The target is the UPF0201 protein AYK18_00025, from an unclassified member of the Theionarchaea. Its binding site is a face of β-strands, flanked by the end of a helix and by a loop rich in proline and glutamate. The binder is a nanobody, and both chains are numbered sequentially.

Target sequence: MKVKIKISVVVHHTESKRNIEKALKNLFPSIEFTLSGGYFIGTSTDIHSLDHFKELLKIQRIRDTAHTLLERSLSGNNLVFSLNKQAAFMGKVNFSEECPLGPVTVSIKGEDLNSLISHLSPRTAEQ

Starting nanobody: QVQLVETGGGLVQPGGSLRLSCTASGFTLSTYLEYWVRQAPGKGLEWLSGINLRLGTISYARSVKGRFTISRDNAKNTLYLQMNSLQPDDTAVYFCVKESVDDVWVNIYHYWGQGTQVTVSS

In silico complex, binder last:
């Protein structure tokens, strides 16, 4: 499966760079993040870079909710969704956009993103 | 090139109402999130209300739920915040914020307006 993954978050001058980087690595440990122009940015073309994120959806028992949210977040060949910074710092996936300094934004481009969504968040009937 | 302009702030008495507007221009990218934040004197930023344009969802902070209403006019590319039952601790600079995604490299852009002052005082 060919994908282009970009993960981005604004790092406000009042925020700890170390804490924001930890939040990112808690969810995407295999992605390297670089601070540039006030943003941490990580890119990947490997769907396995999302393996830990997938595992967190399972552990947190939110796969059905995630599946529905991700399906509704898909537009053509582009999937965009937000993750809460505070939850990420605590090692949790939370799709809330209630982040005054901006959420962690995940943007994925690919040809068969419905298959990716099903891979990341299988319906509970498939457990 | 990309410009967000907030208007509609001002001085009101407690219990009063204001409607804030945020007009966007120069956008060539799909907007993903639109929301309002405020900063009271000497305080940090507070997220108030937002629209996720991909999900079609609207959310409110507990502190403003029932008093504030977010809406948008697609034809005018304008985001609104109707604020009712204003109290002195609603005094702040109010900002609109938009996040857009570039569909070529999946770049993510985060834009802020200049802010509009709201003062609630008798």
């Amino acid at each position: 499966m060919k994908v282009k993954i970009k993960i981005s978050v604004v790092v406000h001058h009042t925020e700890s760079k170390r804490n924001i980087e930890k939040a990112l690595k808690n969810l995407f440990p295999s992605i390297e993040f670089t601070l540039s122009g006030g943003y941490f940015i990580g890119t990947s073309t490997d769907i396995h870079s999302l393996d830990h994120f997938k595992e967190l959806l399972k552990i947190q028992r939110i796969r059905d909710t995630a599946h529905t949210l991700l399906e509704r977040s898909l537009s053509g060949n582009n999937l965009v969704f937000s993750l809460n910074k505070q939850a990420a710092f605590m090692g949790k996936v939370n799709f809330s956009e209630e982040c005054p300094l901006g959420p962690v934004t995940v943007s994925i481009k690919g040809e068969d993103l419905n298959s990716l969504i099903s891979h990341l968040s299988p319906r509970t009937a498939e457990q | 090139q990309v410009q967000l302009v907030e208007t509609g702030g001002g001085l009101v008495q407690p219990g009063g109402s204001l409607r804030l507007s945020c007009t966007a221009s120069g956008f060539t990218l799909s907007t993903y999130l639109e929301y309002w934040v405020r900063q009271a004197p000497g305080k940090g930023l507070e997220w108030l209300s937002g629209i996720n344009l991909r999900l079609g969802t609207i959310s409110y902070a507990r502190s403003v739920k029932g008093r504030f209403t977010i809406s948008r006019d697609n034809a005018k590319n304008t985001l609104y915040l109707q604020m009712n039952s204003l109290q002195p601790d609603d005094t702040a600079v109010y900002f609109c914020v938009k996040e857009s995604v570039d569909d070529v490299w999946v770049n993510i852009y985060h834009y802020w307006g200049q802010g509009t002052q709201v003062t609630v005082s008798s």

All structures and effects on binding come from a predictive model's assessment of the interface, and none is measured.

In the starting complex, CDR3 lies across the strands, with binder V106 against target K6, S107 and K109, and binder I108 against target S8, T105 and S107. In CDR1, Y32 covers target V80 and F81, while R54 and L55 of CDR2 reach toward the helix. Framework residues V37, L45 and W47 receive the target loop around P100.

The CDR3 mutation H110I is predicted to impair binding relative to the starting design. The histidine rests against target V10 and Y39, whereas the isoleucine mutant cannot be placed on the target with confidence. Although these neighbours are largely hydrophobic, a flat, polar ring may fit beside them better than a branched aliphatic group. The starting design is retained.

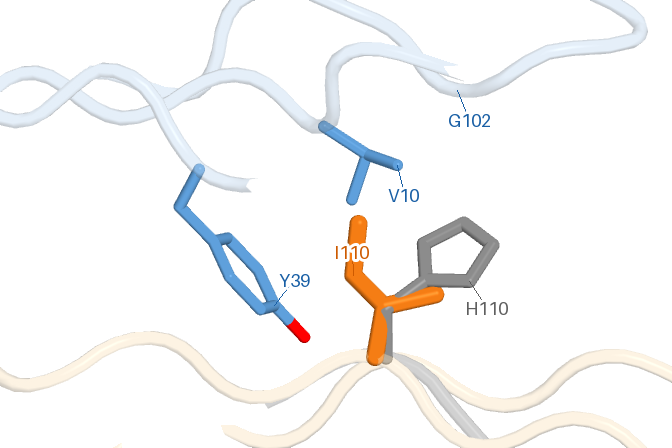
H110I is shown beside target V10, Y39 and G102, with the old side chain in gray, the new one in orange and target residues in blue. Dashes in these pictures mark polar contacts in a single prediction; some don't hold up in repeat predictions, and the text doesn't count them.

V106G, also in CDR3, scores far below the starting design. Valine sits among target K6, S107 and K109, where the hydrocarbon stems of the lysines can offer it a nonpolar surface. With glycine, no reliable binding mode emerges. Removing the side chain probably both empties this niche and loosens the loop.

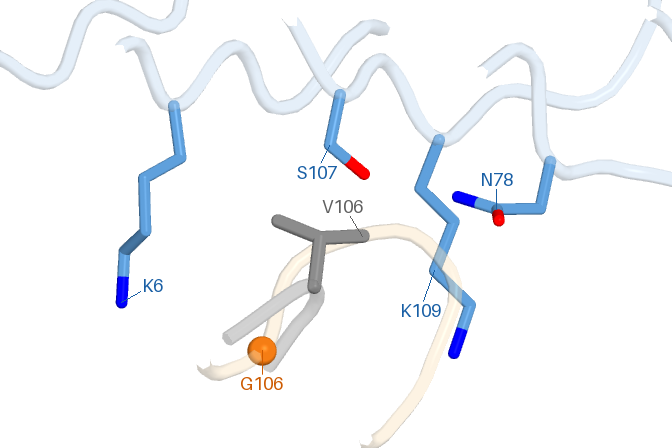
V106G is overlaid on the earlier design's pose, with target K6, N78, S107 and K109.

At the adjacent position, W105D is predicted to improve binding. The tryptophan only grazes target K4 and K6, while the aspartate forms a salt bridge with K4. A small anion appears to make better use of this lysine-rich patch than a large ring does. Elsewhere, binder W47 gains contact with target C99 and binder R54 with target S75, while binder N52 eases away from target E97. This mutant becomes the best design so far.

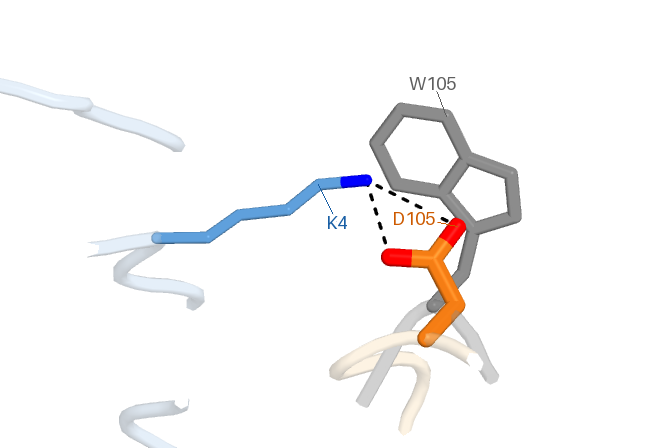
W105D is shown with target K4.

The CDR2 mutation R54Y is expected to reduce affinity sharply. Arginine hydrogen-bonds to the target backbone at S73 and N78 and lies against target S73, S75 and V80. The tyrosine mutant has no well-defined placement, plausibly because a rigid ring with a single hydroxyl cannot bridge backbone carbonyls as a guanidinium group can. Arginine stays.

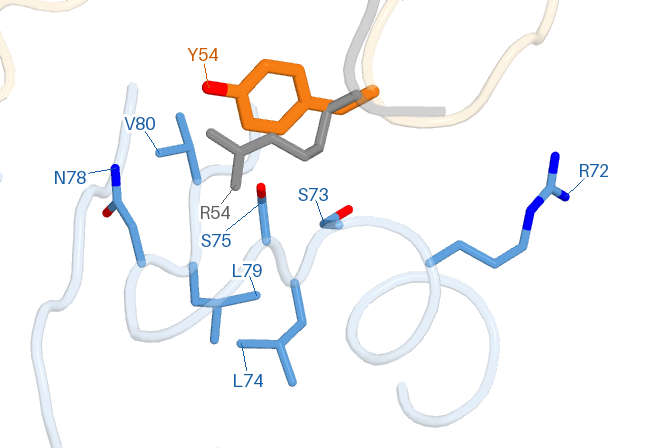
R54Y is shown with target R72 to S75 and N78 to V80.

I108E, in CDR3, is predicted to be very harmful. The binder's isoleucine covers target S8, T105 and S107, and its replacement leaves the complex uncertain. These small hydroxyl-bearing residues might look like partners for glutamate, but pressing a carboxylate against the sheet probably costs more in lost hydration than they can repay.

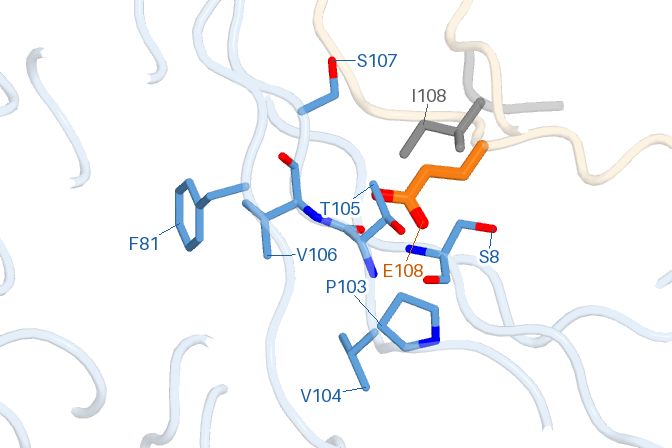
I108E is superposed on the earlier design's pose, near target S8, F81, T105 and S107.

A mutant combining N52H in CDR2 with D105E and H110E in CDR3 scores far below the best design so far. Before the change, binder N52 lightly brushes target E97, binder D105 pairs with target K4, and binder H110 touches target V10 and Y39, with a hydrogen bond from its backbone to the latter. The mutant's contacts cannot be read reliably, and the loss cannot be assigned to any one mutation.

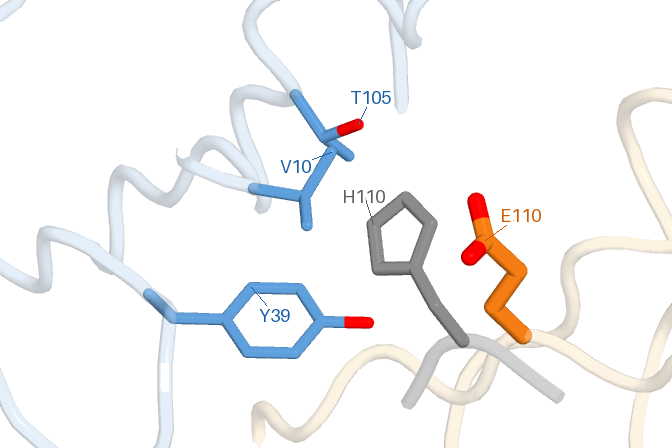
H110E is shown with target V10, Y39 and T105.

N52E on its own is predicted to diminish binding greatly. The asparagine makes only marginal contact with target E97, yet the glutamate mutant finds no convincing fit. Repulsion between neighbouring carboxylates is a likely cause. A position that contributes little contact can still restrict which charge is tolerated.

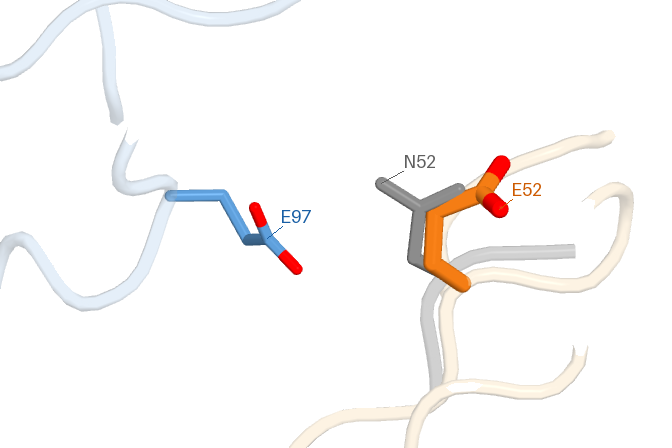
N52E is laid onto the earlier design's pose beside target E97.

R54K, in CDR2, is predicted to impair binding severely. The arginine's hydrogen bonds to target S73 and N78 give way to an uncertain arrangement, even though the positive charge is preserved. This suggests that the site recognizes the shape of the guanidinium group, whose hydrogen-bond donors are spread across a plane, while those of lysine cluster on one nitrogen.

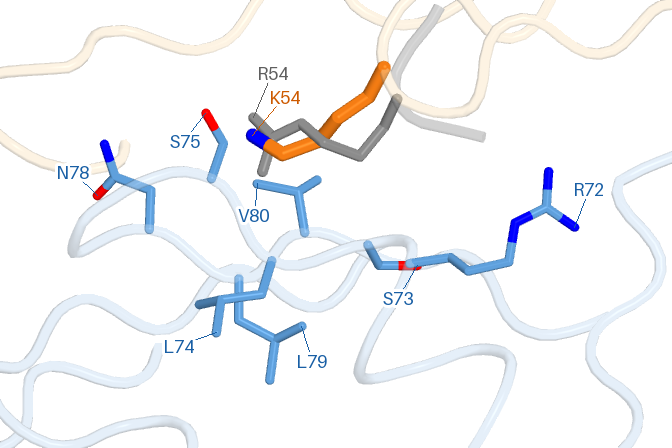
R54K is shown among target residues including S73, S75, N78 and V80.

Together, L29P and L33A in CDR1 and N107D in CDR3 are expected to reduce affinity substantially. Binder L29 has no persistent target contact, binder L33 leans on target E97 and P103, and binder N107 hydrogen-bonds to target K6. The mutant yields no trustworthy complex. Proline could distort CDR1, alanine could leave a gap and aspartate could alter local hydrogen bonding, but these effects are not separated.

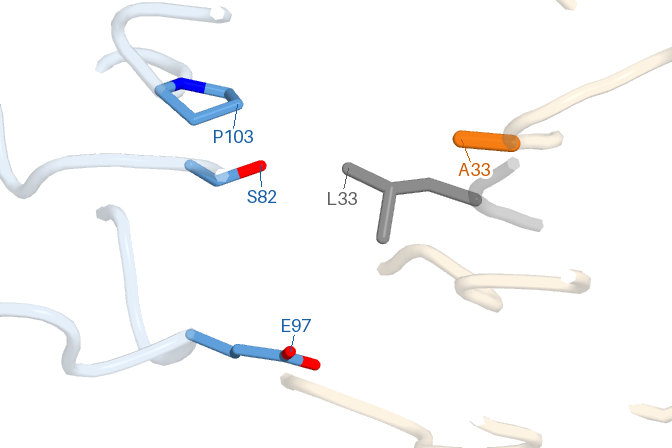
L33A is shown with target S82, E97 and P103.

The R54S mutant scores far below the best design so far. Its position on the target is poorly defined, and serine is probably too short to reach the backbone of target S73 and N78 as arginine does. In this background, then, neither an aromatic residue, another cation nor a small polar residue stands in for arginine.

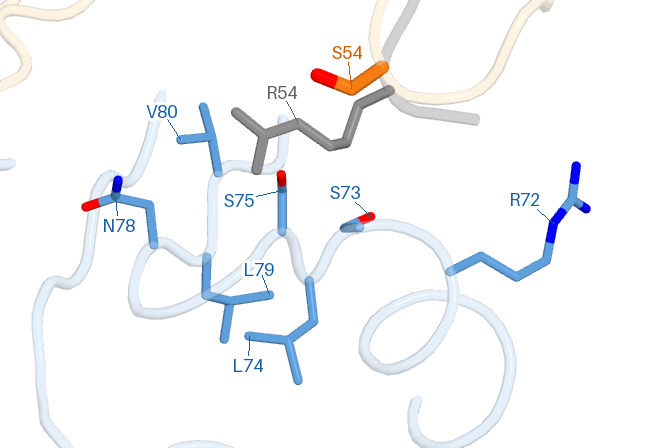
R54S is shown near target S73, S75, N78 and V80.

Combining R54Y and L55D in CDR2 with V104M in CDR3 is predicted to be strongly harmful. Besides replacing the arginine, this puts a charge where binder L55 lies against target R72 and S73, and alters binder V104, whose backbone hydrogen-bonds to target K109. No dependable pose results. Since R54Y alone carries a large penalty, the mutant says little about the other two mutations.

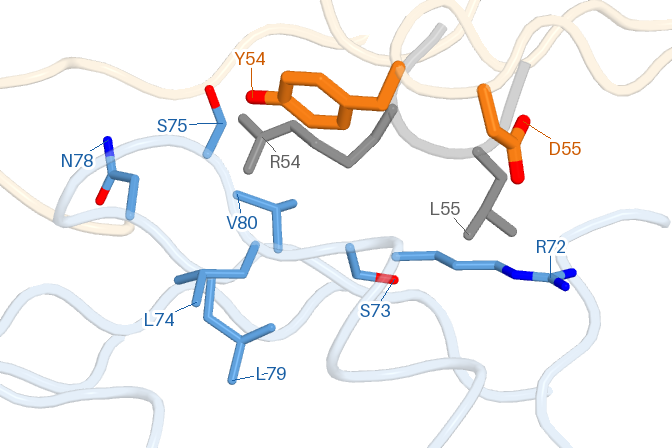
R54Y and L55D are overlaid on the earlier design's pose, with target R72 to S75 and N78 to V80.

R54G in CDR2, together with E99I and V104D in CDR3, is predicted to boost binding. Glycine gives up the arginine's hydrogen bonds and merely skims target R72. At binder position 99, a hydrogen bond and contact with target T105 are exchanged for nonpolar contact with target P103. Binder D104 only brushes target K109, without the earlier backbone hydrogen bond, and binder I108 gains contact with target K6.

The contacts alone do not readily explain the gain. Isoleucine may avoid the cost of partly burying a glutamate, and aspartate may benefit from the nearby lysines, but neither is tested alone. All three mutations join W105D in the best design so far.

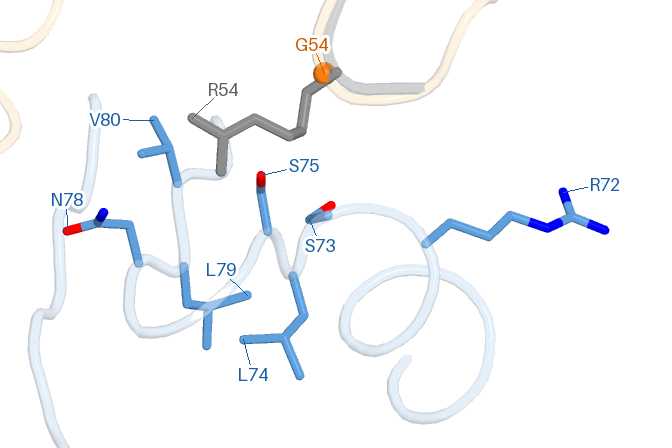
R54G is shown with target residues including R72, S73, N78 and V80.

D103Q, in CDR3, is expected to enhance affinity. The aspartate's backbone hydrogen bond to target K109 is replaced by contact between the glutamine and target N78. A longer, neutral side chain may reach this edge of the sheet more easily, and may relieve repulsion in a loop that holds consecutive aspartates. The mutation is carried forward.

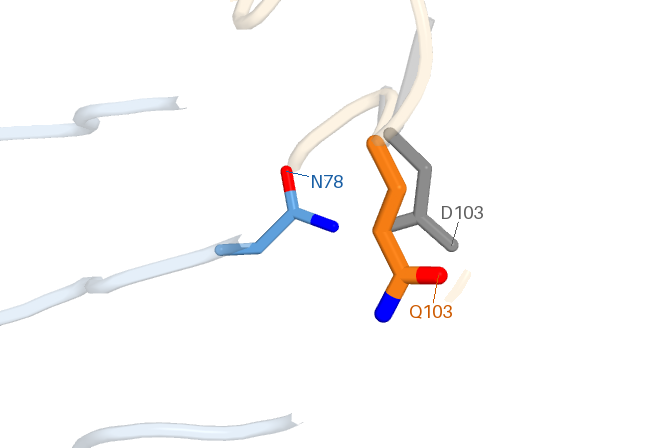
D103Q is shown with target N78.

G54R, which returns arginine to CDR2, scores above the best design so far and is kept. Where glycine scarcely meets target R72, arginine again bonds to the backbone of target S73 and N78 and lies against S73, S75 and V80, with a further hydrogen bond to N78. Binder Y32 also gains contact with target S82, and binder D105 regains its salt bridge to target K4. The earlier mutant containing R54G therefore probably gained in spite of its glycine, through E99I, V104D or both.

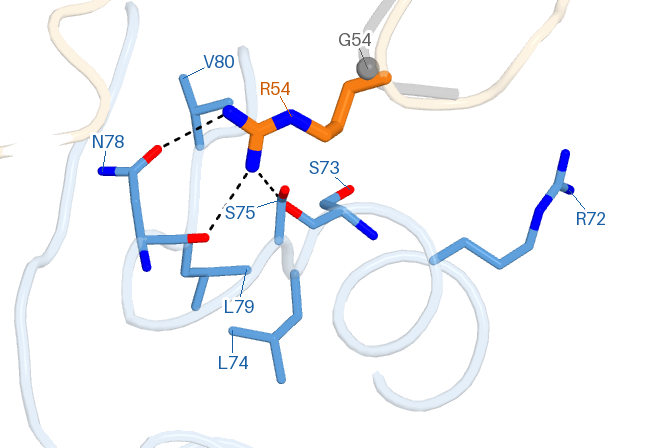
G54R is shown alongside target S73, S75, N78 and V80.

The CDR1 mutation L33F is predicted to diminish binding greatly. Leucine and phenylalanine both rest against target E97, so the contacts do not account for the difference. One possibility is that the larger, stiffer ring crowds its surroundings. Leucine is retained.

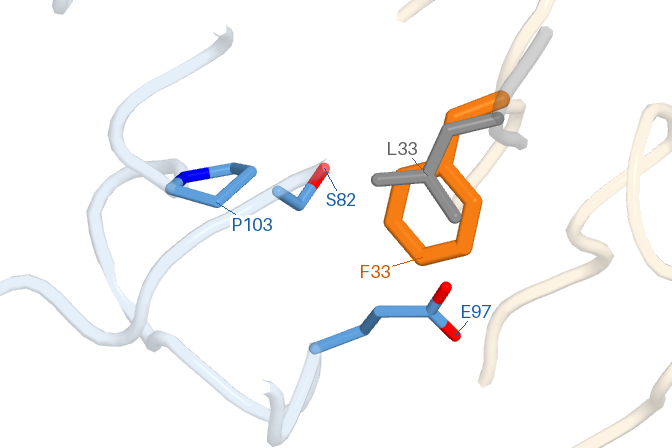
L33F is shown with target S82, E97 and P103.

I108H, in CDR3, scores below the best design so far and is set aside. Histidine keeps the isoleucine's contacts with target K6, S8, T105 and S107, adds target I7 and V106, and hydrogen-bonds to target S8 and S107. However, binder Y32 loses its packing against target S82, as does binder L55 against target L69. As with glutamate here, burying a polar group may cost more than it returns, so added contacts need not mean stronger predicted binding.

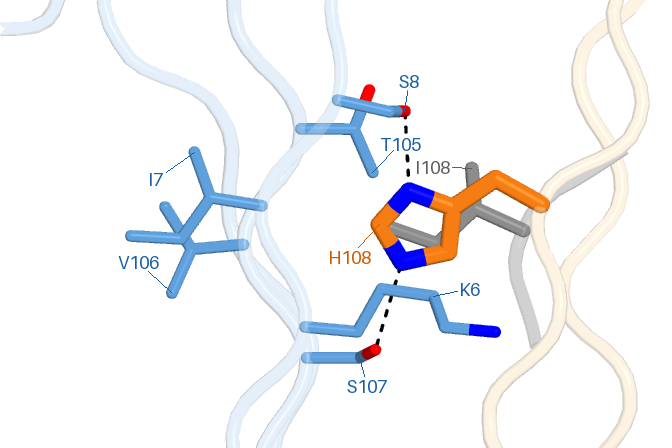
I108H is shown with target K6, I7, S8, T105, V106 and S107.

The best design overall is the one obtained with G54R, which differs from the start by E99I, D103Q, V104D and W105D. It scores far above the starting nanobody, and its interface is predicted with confidence.

Final sequence: QVQLVETGGGLVQPGGSLRLSCTASGFTLSTYLEYWVRQAPGKGLEWLSGINLRLGTISYARSVKGRFTISRDNAKNTLYLQMNSLQPDDTAVYFCVKISVDQDDVNIYHYWGQGTQVTVSS

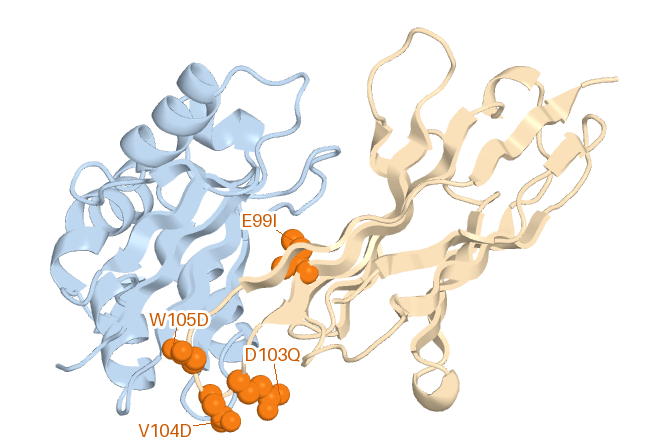
The whole final complex is shown with the target in pale blue, the binder in pale orange and the side chains that differ from the start as orange spheres.

The predictions favor a binder that covers this target's strands with aliphatic side chains, at binder V106 and I108, and offers arginine at position 54 to the backbone of target S73 and N78. They also favor aspartate at binder position 105, facing target K4, glutamine at 103, leucine over phenylalanine at 33 and histidine over isoleucine at 110. Binder I99 and D104 are supported only as part of a combination. Binder Y32 on the strands, L55 against the helix, and framework V37, L45, W47 and W112 around target P100 and L101 also carry the modelled interface, though none is varied alone.

The changes to avoid in the binder are a charged or polar residue at 108, glycine at 106, glutamate at 52 beside target E97, and replacement of R54, even by lysine.